The target is dihydroneopterin aldolase from a Thermoplasmatota archaeon.

Target sequence: MEKKKTESDKTSKKMKEGEKYFDCTDKERISFELGIKLGALFHQFIGTPVSSKNLKMLEDSIEKTTESQAFVKSAEVKINAPRSVEENEVGPFRYTTLTEEMIEAEVVVRYKNLKAVGKMEYIDEMSYPLMYIESIEKI

Starting binder sequence: MKDIKDMTPEEFYKELKKFVKENPDHFEKLSKAFPKLSDIGIAVLLFSLFYNGDFTPEDLEEFLKYFQ

All structures and shifts in binding described here are computational predictions, not experimental observations.

The first round pairs Ile4→Lys with Glu10→Arg, and the modelled interaction gets much weaker. Ile4, in a binder loop, lies against the target's Met57, Asp60 and Lys64; lysine only grazes Lys64, and binder Lys5 loses its salt bridge to Asp60. In helix 1, Arg10 trades glutamate's packing against target Thr6 and Ser8 for glancing contacts. Lost hydrophobic packing is a plausible cause, but neither change is isolated. The starting design remains the incumbent.

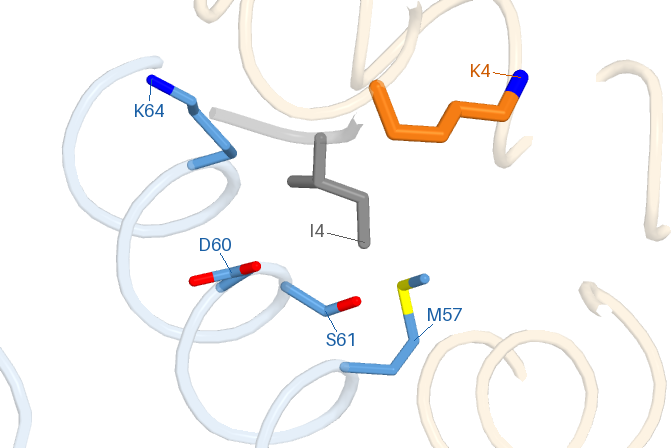
Ile4→Lys, with the old side chain gray, the new one orange, and target Met57, Asp60, Ser61 and Lys64 blue. In every panel, a dashed line is a polar contact in that particular model; a bond that most other predictions lack is treated as absent in the text.

Phe67→Leu, in helix 4, is predicted to diminish binding and is dropped. Phenylalanine spans the target's Pro49 and Tyr95, whereas leucine reaches only Tyr95. Binder Tyr66 also loses its hydrogen bond to the Tyr95 backbone. New contacts with target Pro92 and Phe93 apparently cannot replace what the broad aromatic ring provides.

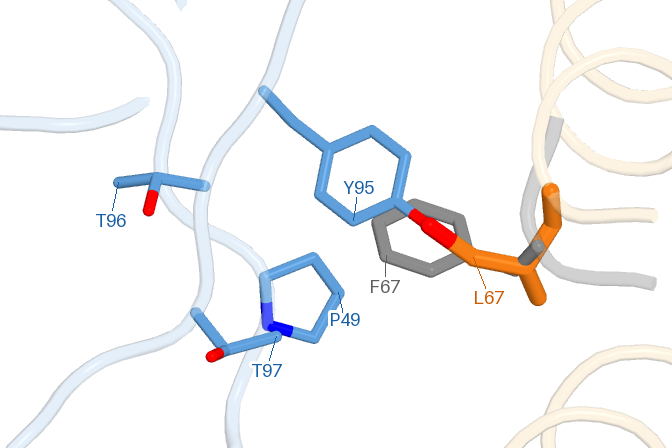
Phe67→Leu beside target Pro49, Tyr95, Thr96 and Thr97.

With Tyr66→Gln, the modelled interaction gets stronger, giving a new incumbent. The helix 4 tyrosine rests against target Tyr95 and hydrogen-bonds to its backbone. Glutamine gives up that packing but bonds to the backbone at both Phe93 and Tyr95, suggesting that its flexible amide suits this target loop. A salt bridge also appears between binder Asp54 and target Lys53.

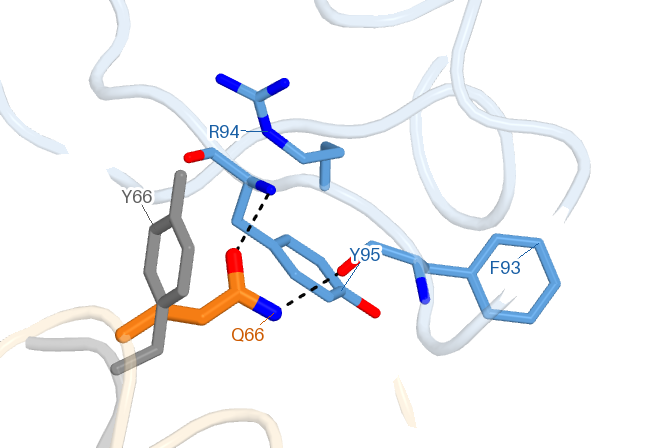
Tyr66→Gln beside target Phe93, Arg94 and Tyr95.

Phe12→Asn and Gly41→Gln together are predicted to diminish binding sharply, and both are discarded. In the incumbent, Phe12 of helix 1 leans on target Ser61 and Lys64, while Gly41 of helix 3 skims target Gln44 and Phe45. The variant cannot be placed reliably on the target, so its contacts are unknown. Either losing the ring or crowding the space at glycine could be responsible.

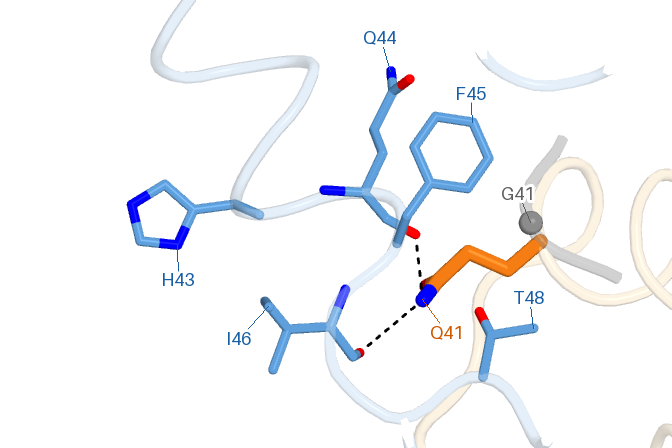
Gly41→Gln with target His43, Gln44, Phe45, Ile46 and Thr48.

Phe63→Leu is predicted to boost binding and joins the incumbent. This helix 4 position keeps its contact with target Tyr95 but no longer reaches Pro49. Nothing new forms, so the contacts do not explain the gain.

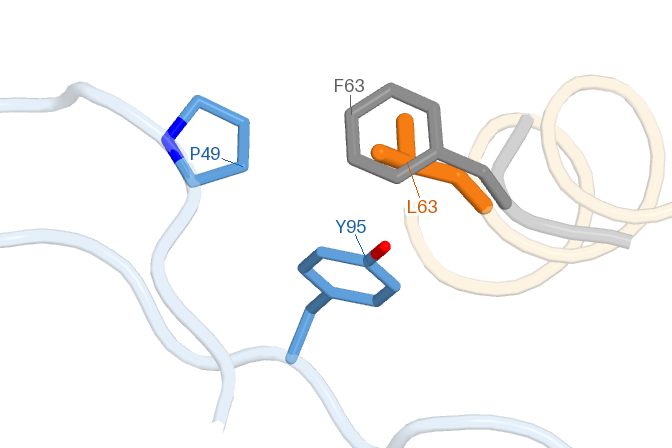
Phe63→Leu near target Pro49 and Tyr95.

Leu45→Pro leaves the modelled interaction about the same, and leucine stays. In helix 3, leucine meets the target's Thr48 and Pro49; proline meets Thr48 and Leu58. Binder Gly41 gains a backbone hydrogen bond to Thr48, while binder Lys5 loses its salt bridge to target Asp60. Proline often strains a helix, but here gains and losses may cancel.

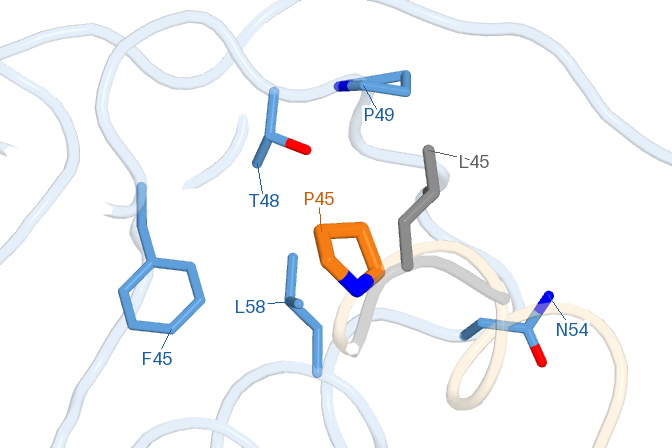
Leu45→Pro among target Phe45, Thr48, Pro49, Asn54 and Leu58.

The next round combines Leu45→Phe and Gln66→Glu, making the modelled interaction far weaker. The new phenylalanine keeps leucine's contacts with target Thr48 and Pro49, but glutamate loses the hydrogen bonds to the target backbone at Phe93 and Tyr95. Unlike an amide, a carboxylate cannot donate a hydrogen bond, which may explain the loss, though added bulk at binder position 45 could contribute. Neither change is kept.

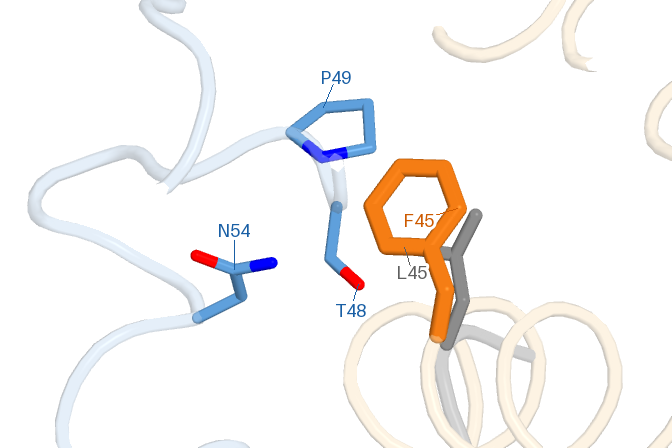
Leu45→Phe near target Thr48, Pro49 and Asn54.

Asp59→Met has little effect on predicted binding and is set aside. The helix 4 aspartate has no stable partner on the target, while methionine settles against Phe93. Extra hydrophobic contact at this spot seems to add little.

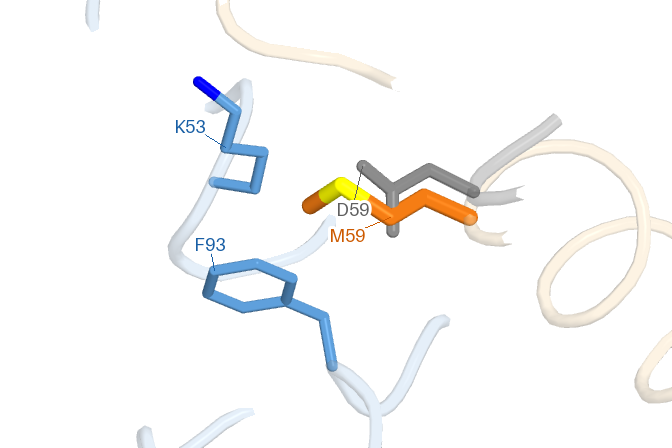
Asp59→Met with target Lys53 and Phe93.

After Glu10→Ser, the modelled interaction holds steady, so the incumbent stands. Glutamate touches and hydrogen-bonds to target Thr6, which the shorter serine hardly reaches. That bond, near the start of the target chain, appears dispensable.

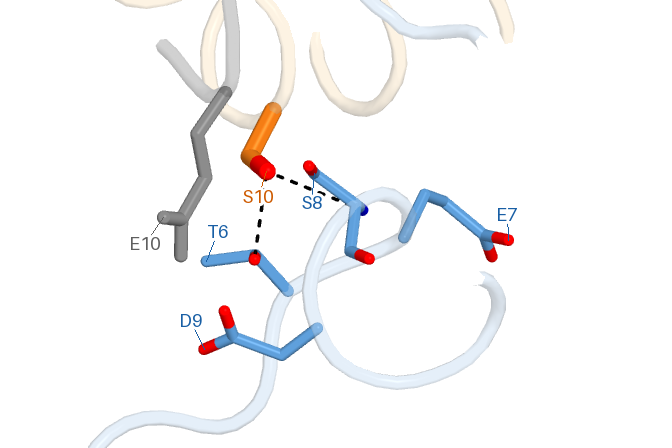
Glu10→Ser beside target Thr6, Glu7, Ser8 and Asp9.

Tyr13→Phe leaves predicted binding essentially level and is not adopted. In the incumbent, this helix 1 tyrosine makes no lasting target contact. Without the hydroxyl, the ring lies against target Thr65 and Ser68, but binder Ile40 loses contact with target Gln44, perhaps offsetting any gain.

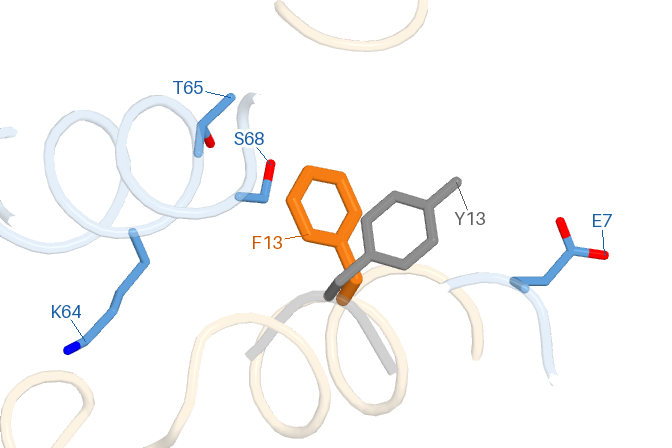
Tyr13→Phe with target Glu7, Lys64, Thr65 and Ser68.

Tyr13→Met and Tyr51→Arg together are predicted to boost binding, and both enter the incumbent. Methionine gains contact with target Thr65 and Ser68, while arginine, in helix 3, lies along target Met57 as tyrosine does. Since Phe13 reaches the same residues without benefit, those contacts alone are an incomplete explanation. Methionine's flexibility or arginine's charge may help, but their contributions cannot be separated.

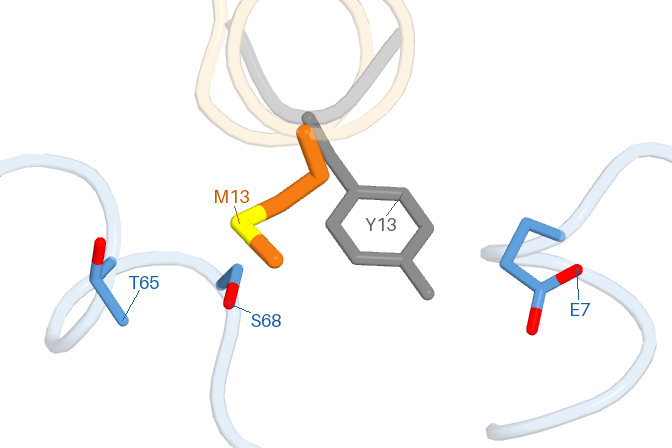
Tyr13→Met near target Glu7, Thr65 and Ser68.

With Gln66→Trp, the modelled interaction is about as strong as before, and glutamine stays. Tryptophan keeps the hydrogen bond to the target's Tyr95 backbone, loses that to Phe93, and rests against Arg94 and Tyr95. Its broad surface may compensate for the missing bond.

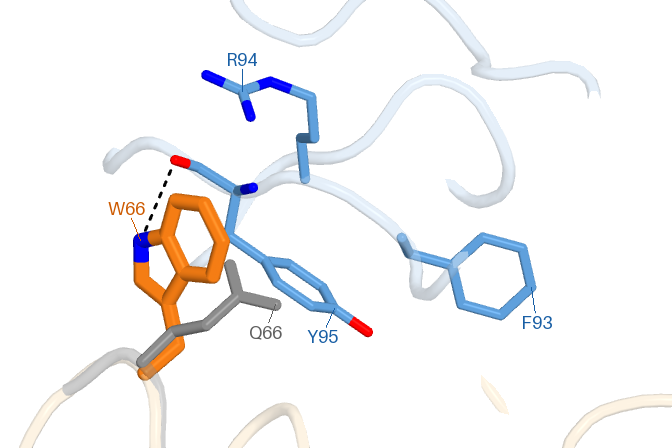
Gln66→Trp beside target Phe93, Arg94 and Tyr95.

Phe55→Met makes no clear difference to predicted binding and is not carried forward. Either side chain at this binder loop position lies against target Lys53, suggesting that the contact does not require an aromatic ring.

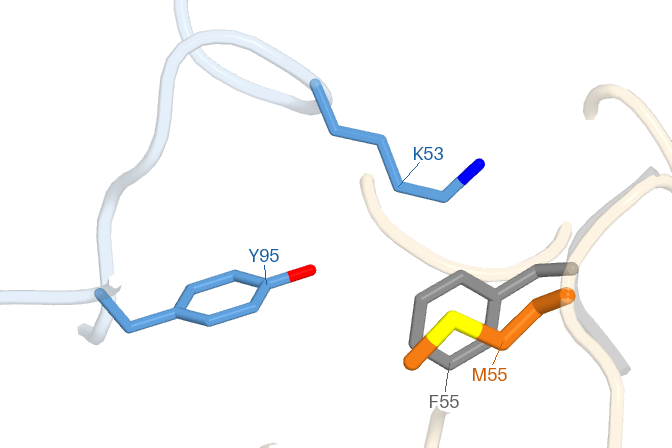
Phe55→Met with target Lys53 and Tyr95.

When Gly41→Gln is paired with Gln66→Val, the modelled interaction gets weaker, and the incumbent stands. Gln41 fits against target Gln44 and Phe45 and hydrogen-bonds to the backbone of Gln44 and Ile46. Valine touches target Pro92 and Tyr95, but its side chain cannot make glutamine's bonds to that loop. Their loss may outweigh the new bonds, although binder Met13, Leu37 and Leu49 also shed contacts, and Gln41 could share the blame.

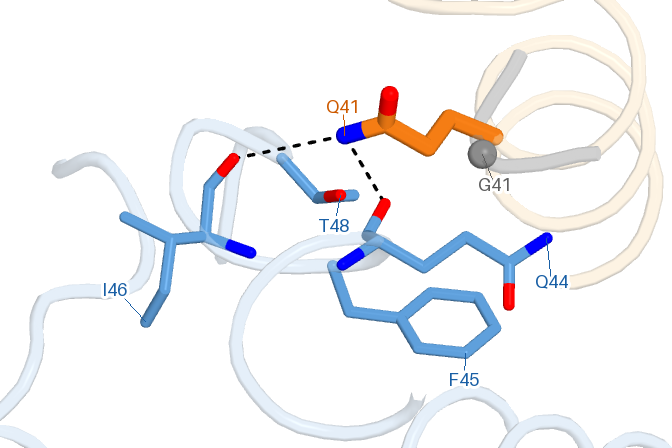
Gly41→Gln among target Gln44, Phe45, Ile46 and Thr48.

Leu63→Phe, a return to the starting residue, leaves predicted binding roughly unchanged, so leucine is retained. The ring regains target Pro49, while binder Phe67 loses target Thr96 and Thr97, and binder Met13 loses target Thr65. Leucine's earlier advantage may therefore depend on the surrounding sequence.

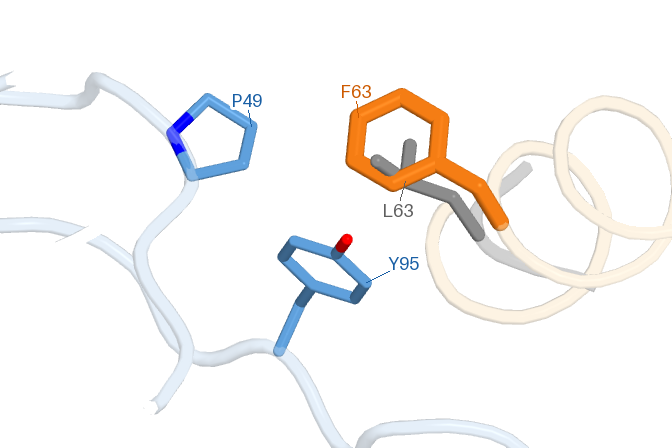
Leu63→Phe near target Pro49 and Tyr95.

Asn52→Lys neither strengthens nor weakens the modelled interaction appreciably, and is not kept. The loop asparagine only brushes target Met57, whereas the longer lysine lies against it. Binder Ile4, Phe47, Ser48 and Arg51 already surround that methionine, so further contact may be redundant.

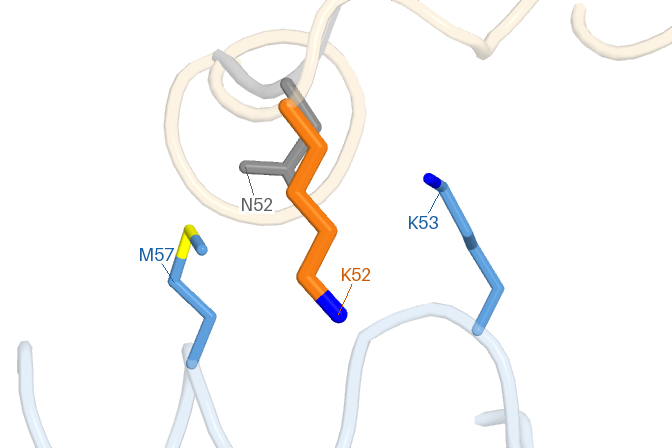
Asn52→Lys beside target Lys53 and Met57.

The best design overall carries Tyr13→Met, Tyr51→Arg, Phe63→Leu and Tyr66→Gln. It is predicted to bind far more strongly than the starting design, and its interface is modelled with confidence.

Final binder sequence: MKDIKDMTPEEFMKELKKFVKENPDHFEKLSKAFPKLSDIGIAVLLFSLFRNGDFTPEDLEELLKQFQ

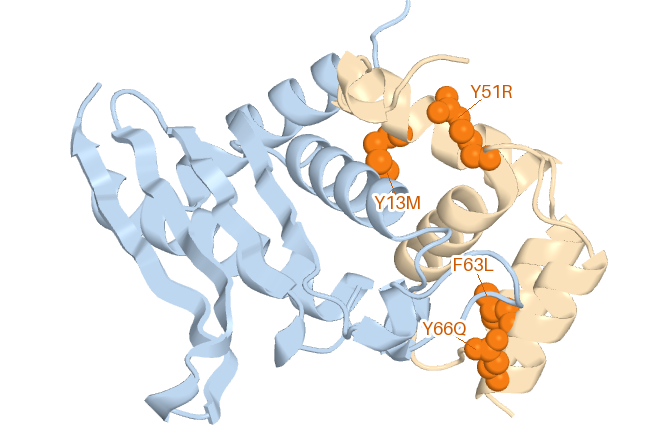
The whole final complex, with the target pale blue, the binder pale orange, and side chains that differ from the start as orange spheres.

The predictions favor a binder that combines hydrophobic coverage with hydrogen bonds to the target backbone at Phe93 and Tyr95. Glutamine at binder position 66 supplies those bonds, and tryptophan does comparably with a mix of bonding and packing. Nearby, position 67 favors phenylalanine spanning target Pro49 and Tyr95, while position 63 takes leucine or, in the final setting, phenylalanine.

Along the target helix from Met57 to Ser68, the favored binder presents nonpolar Ile4, Phe12 and Met13, with Arg51 beside Met57; the benefit of Met13 and Arg51 is supported only as a pair. Binder Leu37, Ile40, Val44 and Leu45 cover the target stretch from Gln44 to Pro49, though of these only position 45 is varied. The single changes at binder positions 10, 52, 55 and 59 offer no clear predicted gain.

The predictions argue against shrinking Phe67 to leucine. With less certainty, because the evidence comes from paired changes, they also disfavor glutamate or valine at binder position 66, lysine at 4 with arginine at 10, asparagine at 12, and added bulk at 41 or 45.